User: A lone methionine sits among tyrosines and lysines in the site on this target, a putative endonuclease from Bacillota. The binder is a nanobody.

Target: MKTKHYIYILECSDKTLYTGYTNDLENRLKAHNEGKGAKYTKSRLPVKMVYSETFDDKKEAMSREWFIKHRLTREEKLELIKKGKPL

Starting nanobody: EVQLLESGGGEVQPGGSLRLSCAASGFSFSISRMSWYRQAPGKQREWVSHITLGGYTDYAESVKGRFTISRDNAKNTLYLQMSSLRAEDTAVYYCARGFGYGSSSPDVWGQGTLVTVKP

This is the structural model for those sequences.
Amino acid sequence: MKTKHYIYILECSDKTLYTGYTNDLENRLKAHNEGKGAKYTKSRLPVKMVYSETFDDKKEAMSREWFIKHRLTREEKLELIKKGKPL
Amino acid sequence: EVQLLESGGGEVQPGGSLRLSCAASGFSFSISRMSWYRQAPGKQREWVSHITLGGYTDYAESVKGRFTISRDNAKNTLYLQMSSLRAEDTAVYYCARGFGYGSSSPDVWGQGTLVTVKP
């Protein structure tokens, strides 16, 4: 039974950051690095997972993913990664 | 099967040092948030330190400057270097696995290793 949901940040080969959602971190990272993840990351392989957050509720995880994608600057995302926790 | 096996505990004098190890198997260690907790006799288990998948570390105030957490992803091993040990550091130390921040309770625990600092 899968009850956990994750958001994550990847560091791409060009040092840009990609934010995503998954219910399986290991398989999702593998998919990205095999070129089966997203258009953005496919042209910027390899990718490294540098941050994640865990949720019990899918809607909360997806809302958090949206917030990180659209409301945080690059500098704020780098601070998340540095602290390893929400700001 | 997911397993965490702690070792390196023992008896030391005040001011001494110990290095704890935690061998992990059955999961992707390199993307996990790894932690040390401890439980002194008659007390609740308390958080000691964690290291994120990106290598960033944090410590409980009571151990900051004396303990160092580290990880070796190639060996699937978590470490805790303890120095300047005090009587109040006497506890069973537990290795624990989580994934990222949020659901703060770890989902896998080791059986623990005993550290005794003699008065």

How should I read the comparisons?

Model: Every structure and every effect on binding here is computed, not measured. Each mutant is made from the best design so far, the incumbent, and compared with it. Mutations are always in the binder, and numbering is sequential along each chain, not by an antibody scheme.

User: What does Y56D do in CDR2?

Model: The starting design has no reliable pose, so its Tyr56 has no known partners. The modelled interface deteriorates. The mutant cannot be placed reliably either, leaving no contacts to explain why.

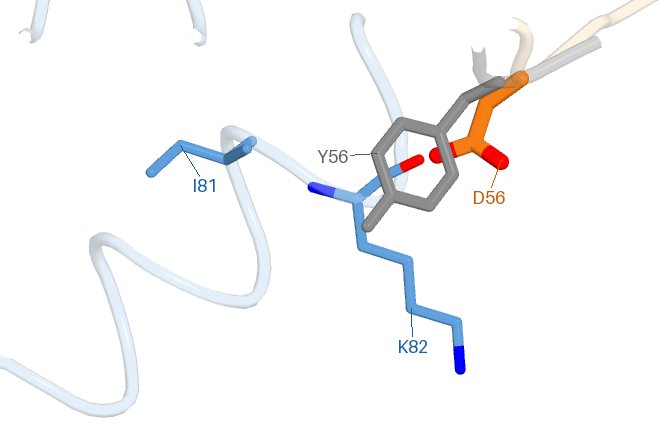
Y56D, with the old side chain gray, the new one orange, and target Ile81 and Lys82 blue. Throughout, dashed lines are the polar contacts of just the one model drawn; the discussion ignores those that don't recur across predictions.

User: And L53W, in the same loop?

Model: Binder Leu53 likewise has no assignable contacts. With tryptophan the modelled interface deteriorates, and the pose stays uncertain.

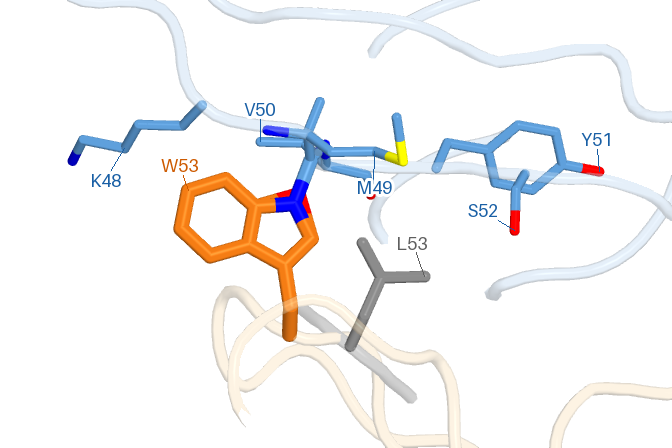
L53W beside target residues Lys48 through Ser52.

User: What about L53V with Y101I and G102Y in CDR3?

Model: The partners of binder Leu53, Tyr101 and Gly102 are unknown. Again the modelled interface deteriorates. No clear pose emerges, and no single mutation can be blamed.

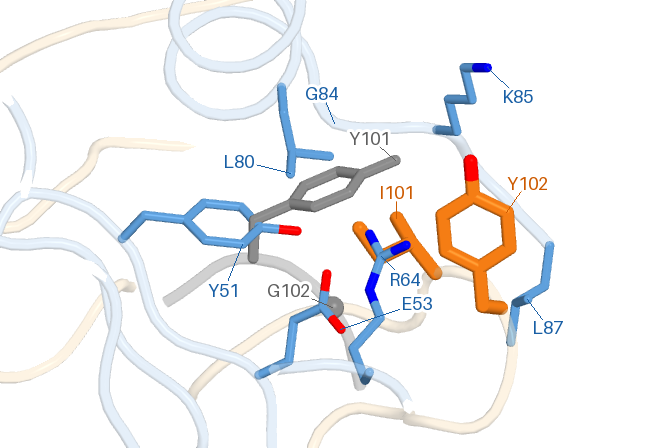
Y101I and G102Y near target Tyr51, Glu53 and Lys85, with the old binder overlaid on the new pose.

User: What comes of S28T in CDR1?

Model: Binder Ser28 has no dependable contacts. The modelled interface improves, making this mutant the incumbent. In a now credible pose, its Thr28 rests against target Glu26 and hydrogen-bonds to it through both backbone and side chain. Threonine's extra methyl may steady the loop and orient the hydroxyl.

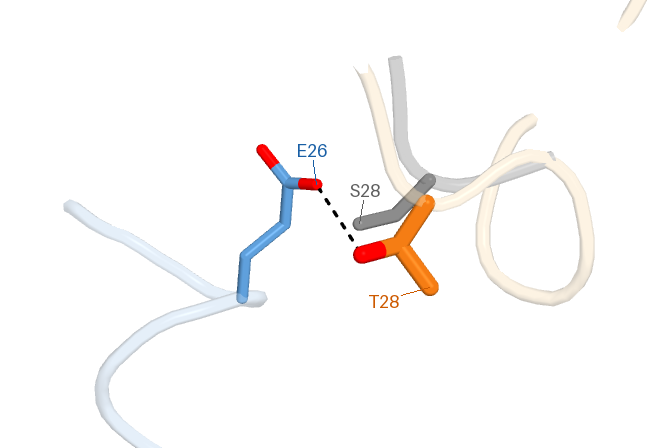
S28T beside target Glu26.

User: How does Y56K fare?

Model: Binder Tyr56 lies against target Lys83, Gly84 and Lys85, hydrogen-bonding to the last. The modelled interface deteriorates sharply, and the pose becomes unreliable. A positive charge among the target's lysines is plausibly repelled.

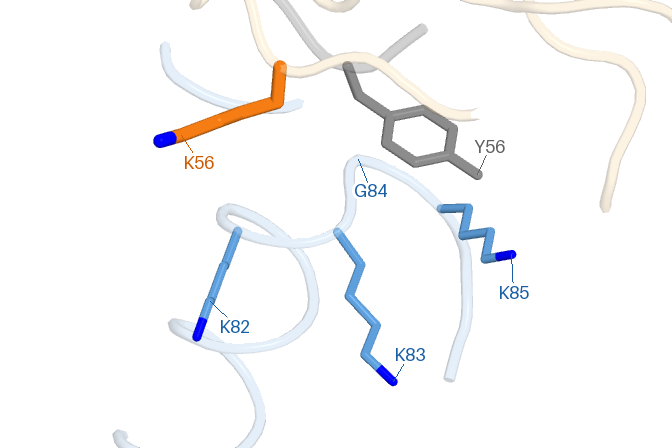
Y56K beside target residues Lys82 through Lys85.

User: And F99W in CDR3?

Model: Binder Phe99 touches target Tyr6 and Leu25. The modelled interface improves greatly, and the mutation is kept. Trp99 retains both partners and reaches target Glu26, while the backbone of binder Gly100 gains a hydrogen bond to target Thr54. The larger ring probably fills the space between strand and helix better.

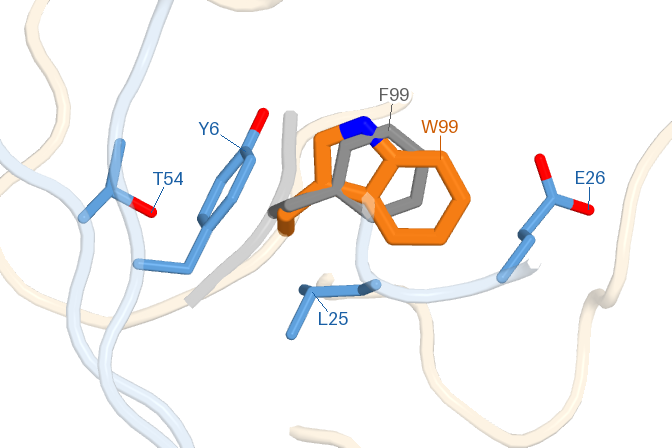
F99W with target Tyr6, Leu25, Glu26 and Thr54.

User: What about R33Y, T52N and W99L, one in each CDR?

Model: In the binder, Arg33 has no stable partner, Thr52 grazes target Gly84, and Trp99 covers target Tyr6, Leu25 and Glu26. The modelled interface deteriorates. The new Tyr33 and Asn52 hydrogen-bond to the target backbone at Ser52 and Ile81 respectively, but Leu99 only brushes the surface, and binder Thr28, Tyr56 and Gly100 each lose a hydrogen bond. Losing the large ring may contribute, though this mutant cannot isolate that.

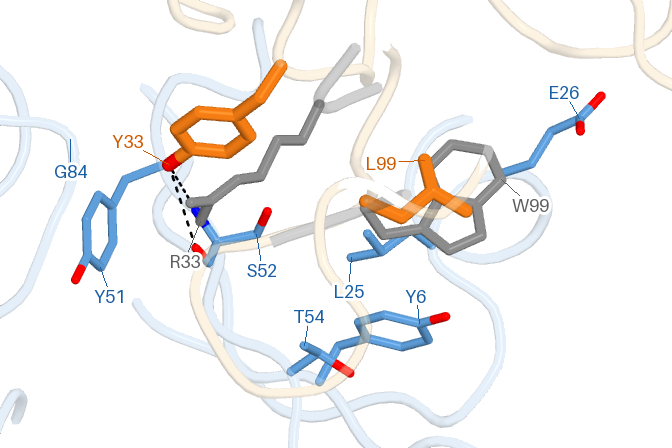
W99L and R33Y with target Tyr6, Leu25, Glu26 and Ser52.

User: What does R33Y do alone?

Model: It replaces an arginine with no lasting contact, and the modelled interface is essentially unchanged, so the incumbent stays. Binder Tyr33 hydrogen-bonds to the backbone of target Ser52 and Gly84, and binder Ser104 meets target Lys4. A bond to target Thr54 passes from binder Gly100 to Trp99. The added contacts bring no evident benefit.

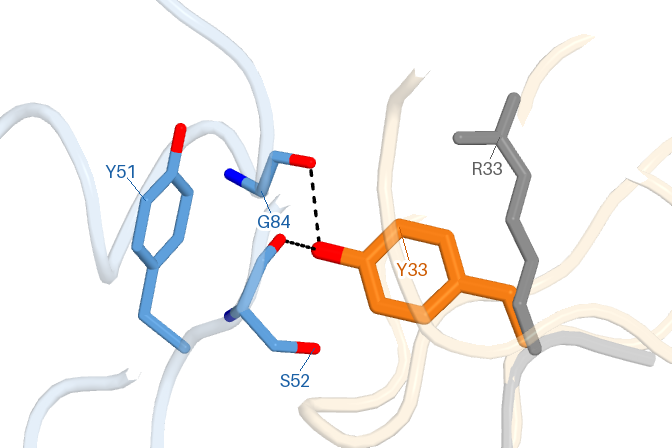
R33Y with target Tyr51, Ser52 and Gly84.

User: And T52N alone?

Model: Binder Thr52 just skims target Gly84. Here the modelled interface deteriorates severely. Asn52 presses on that glycine and bonds to the backbone of target Ile81, but the pose moves: binder Trp99 loses target Tyr6, and binder Tyr56 slides toward target Ile81 and Lys82, losing its hydrogen bond. Threonine may matter mainly for positioning CDR2.

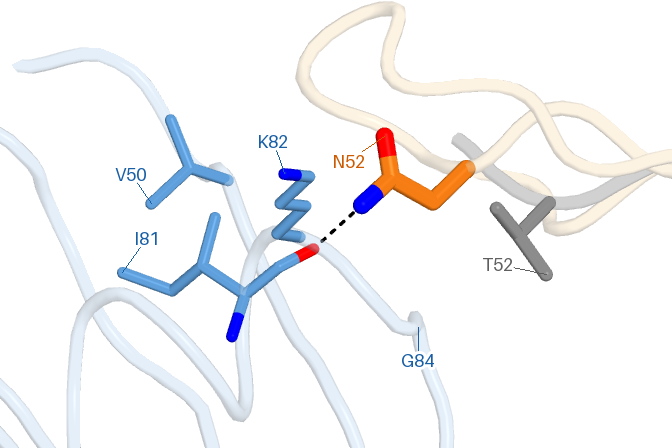
T52N with target Val50, Ile81, Lys82 and Gly84.

User: What happens with G54V in CDR2?

Model: Binder Gly54 makes no persistent contact. The modelled interface deteriorates. Val54 meets target Val50 and Ile81, but the nanobody shifts, and its Thr28 and Tyr56 each lose a hydrogen bond. In this background, the displacement seems to cost more than the hydrophobic contact returns.

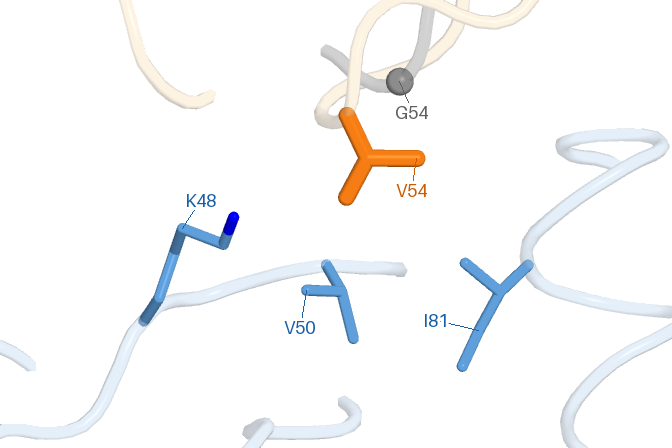
G54V with target Lys48, Val50 and Ile81.

User: And Y56L?

Model: Binder Tyr56 leans on target Lys83 and Lys85, hydrogen-bonding to the latter. The modelled interface deteriorates steeply, with no trustworthy pose left. Leucine is neutral, so repulsion cannot be the whole story here; this incumbent probably relies on the tyrosine's ring and hydroxyl.

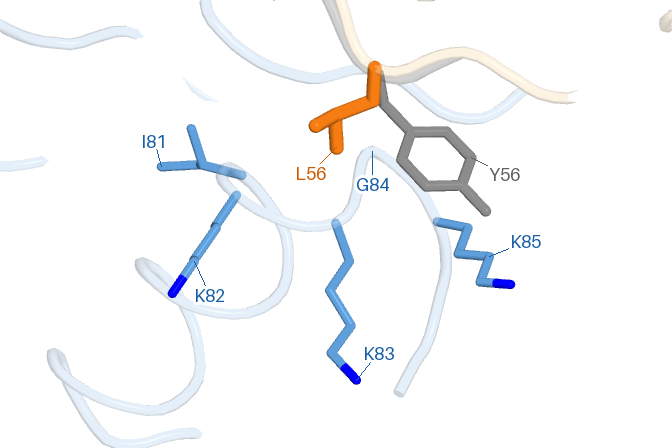
Y56L overlaid on the earlier design's pose, beside target residues Ile81 through Lys85.

User: How about L53F?

Model: Binder Leu53 sits on the target strand at Met49, Val50 and Tyr51. With phenylalanine, the modelled interface deteriorates greatly. The nanobody can no longer be placed with confidence, perhaps because a rigid ring fits this spot poorly.

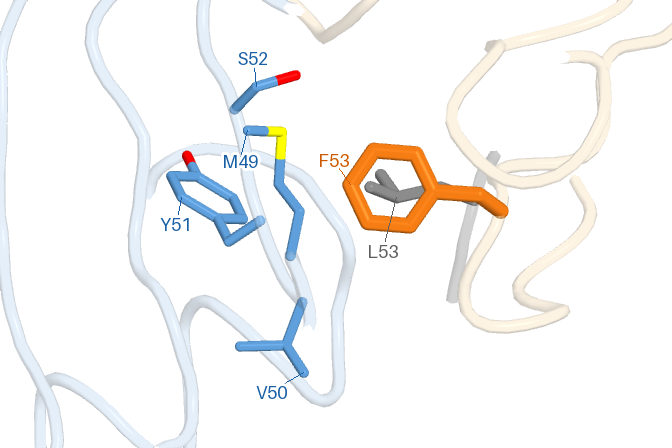
L53F beside target residues Met49 through Ser52.

User: What if R33Y comes with G98A and S103P in CDR3?

Model: Binder Arg33 and Gly98 lack steady partners, and Ser103 lightly touches target Thr54. The modelled interface improves, and all three mutations carry forward. Pro103 settles on target Phe55 and Asp56, Tyr33 touches target Gly84 and bonds to the backbone of target Ser52, and Ala98 stays without a partner. Binder Tyr56 trades its bond to target Lys85 for contact with Lys82. Since R33Y alone changes little, stiffening of CDR3 may help, but the credit cannot be divided.

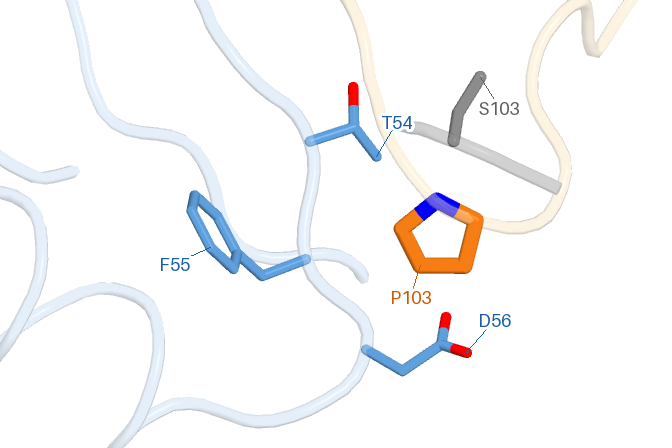
S103P with target Thr54, Phe55 and Asp56.

User: And L53Y and Y56W with S104N in CDR3?

Model: Binder Leu53 contacts target Met49 and Val50, Tyr56 touches target Lys82, and Ser104 hydrogen-bonds to target Lys4. The modelled interface deteriorates sharply. Yet the new Tyr53 bonds to target Ser52, Trp56 adds target Lys83, Asn104 holds target Lys4 through its backbone, and binder Asp58 forms a salt bridge with target Lys85. These gains do not explain the result, though binder Ile31 moving from target Leu25 to Leu29 hints at a disturbed fit.

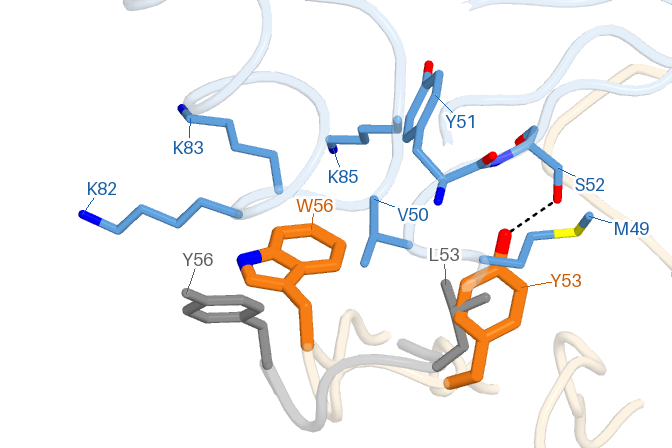
L53Y and Y56W with target Met49 through Ser52, Lys82, Lys83 and Lys85.

User: What does Y101Q do?

Model: Binder Tyr101 pairs backbone to backbone with target Thr54 and lies against target Lys85 and Pro86. The modelled interface deteriorates. Gln101 keeps the pairing and the lysine but loses the proline, and binder Tyr33 leaves target Gly84. A broad ring likely suits this target loop better than a flexible amide.

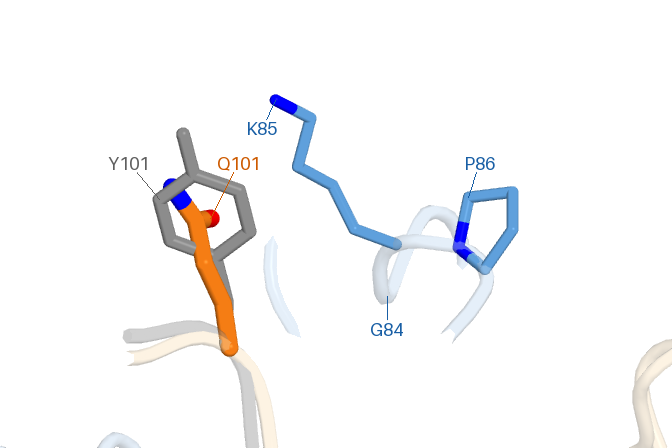
Y101Q with target Gly84, Lys85 and Pro86.

User: How does G54V fare on the present incumbent?

Model: Binder Gly54 still has no regular partner. The modelled interface improves, and this mutant becomes the incumbent. Val54 again meets target Val50 and Ile81, now costing only the bond from binder Ser104 to target Lys4. The three mutations adopted in between may let valine fit without displacing the nanobody.

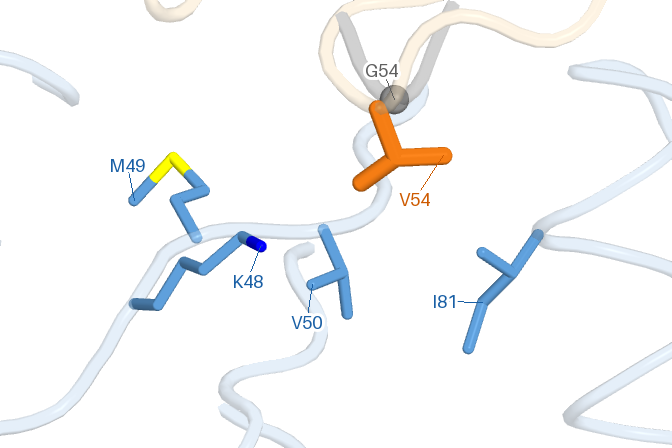
G54V with target Lys48, Met49, Val50 and Ile81.

User: What about Y56N?

Model: Binder Tyr56 now touches only target Lys82. The modelled interface holds about level, and the incumbent stands. Asn56 keeps that contact, and binder Ser104 regains its bond to target Lys4. With the bond to target Lys85 already gone, the tyrosine probably matters less.

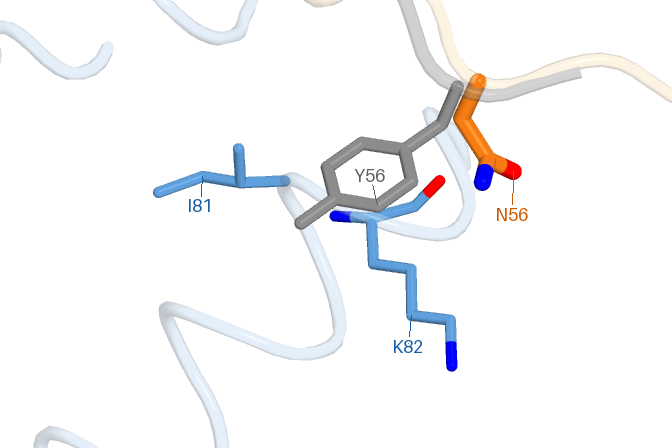
Y56N with target Ile81 and Lys82.

User: And Y101Q in this background?

Model: Binder Tyr101 still pairs with target Thr54 and covers Lys85 and Pro86. The modelled interface deteriorates severely. Gln101 makes backbone bonds with target Ser52 and Thr54 and touches Gly84 and Pro86, but binder Pro103 leaves target Phe55 and Asp56. The ring may help hold neighbouring contacts in place.

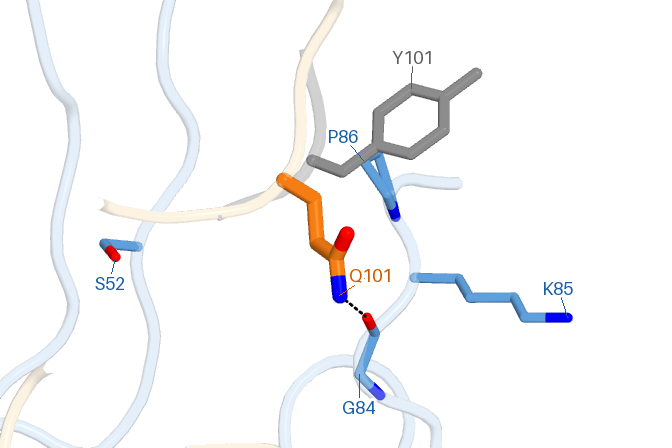
Y101Q with target Ser52, Gly84, Lys85 and Pro86.

User: What does I31F do in CDR1?

Model: Binder Ile31 nestles among target Leu25, Glu26 and Met49. The modelled interface deteriorates greatly. Phe31 touches only target Glu26 and Leu29, and binder Trp99 loses that glutamate. The ring is probably too bulky for the isoleucine's niche.

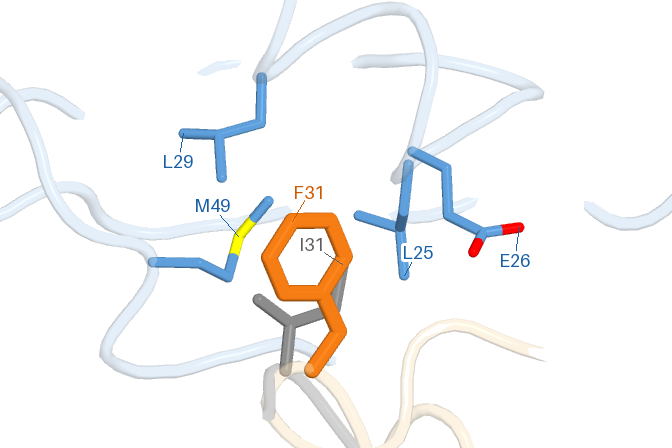
I31F with target Leu25, Glu26, Leu29 and Met49.

User: Which design is best overall?

Model: It carries S28T, R33Y, G54V, G98A, F99W and S103P. Its modelled interface is confidently placed and improves greatly on the start.

Its sequence: EVQLLESGGGEVQPGGSLRLSCAASGFTFSISYMSWYRQAPGKQREWVSHITLVGYTDYAESVKGRFTISRDNAKNTLYLQMSSLRAEDTAVYYCARAWGYGPSSPDVWGQGTLVTVKP

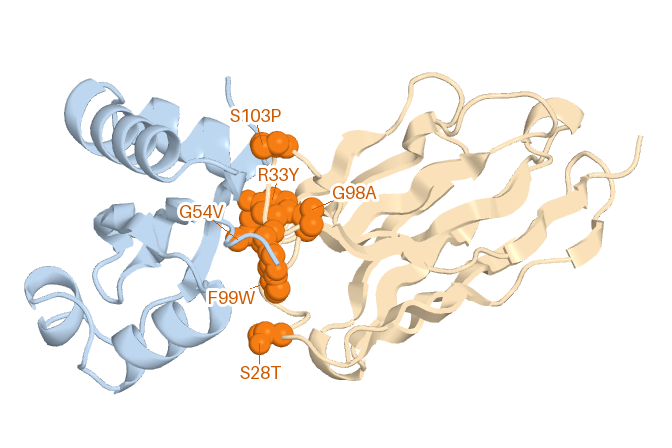
The final complex, with the target pale blue, the binder pale orange, and side chains that differ from the start as orange spheres.

User: What does this target want from a binder?

Model: The predictions favor tryptophan at binder position 99 against target Tyr6, Leu25 and Glu26, with threonine at 28 bonding to that glutamate and isoleucine at 31 alongside. In CDR2 they favor aliphatic side chains: Leu53 on target Met49 and Val50, and Val54 on target Val50 and Ile81, the valine helping only once binder Tyr33, Ala98 and Pro103 are present. The CDR3 backbone hydrogen-bonds to target Ser52 and Thr54, while its Tyr101 covers target Lys85 and Pro86 and its Pro103 meets target Phe55 and Asp56.

In the binder, they disfavor aromatic rings at 31 and 53, asparagine at 52, glutamine at 101, and aspartate, lysine or leucine at 56, although asparagine is tolerated there in the best design. Across these mutants, new contacts tend to help the modelled interface when the established fit survives.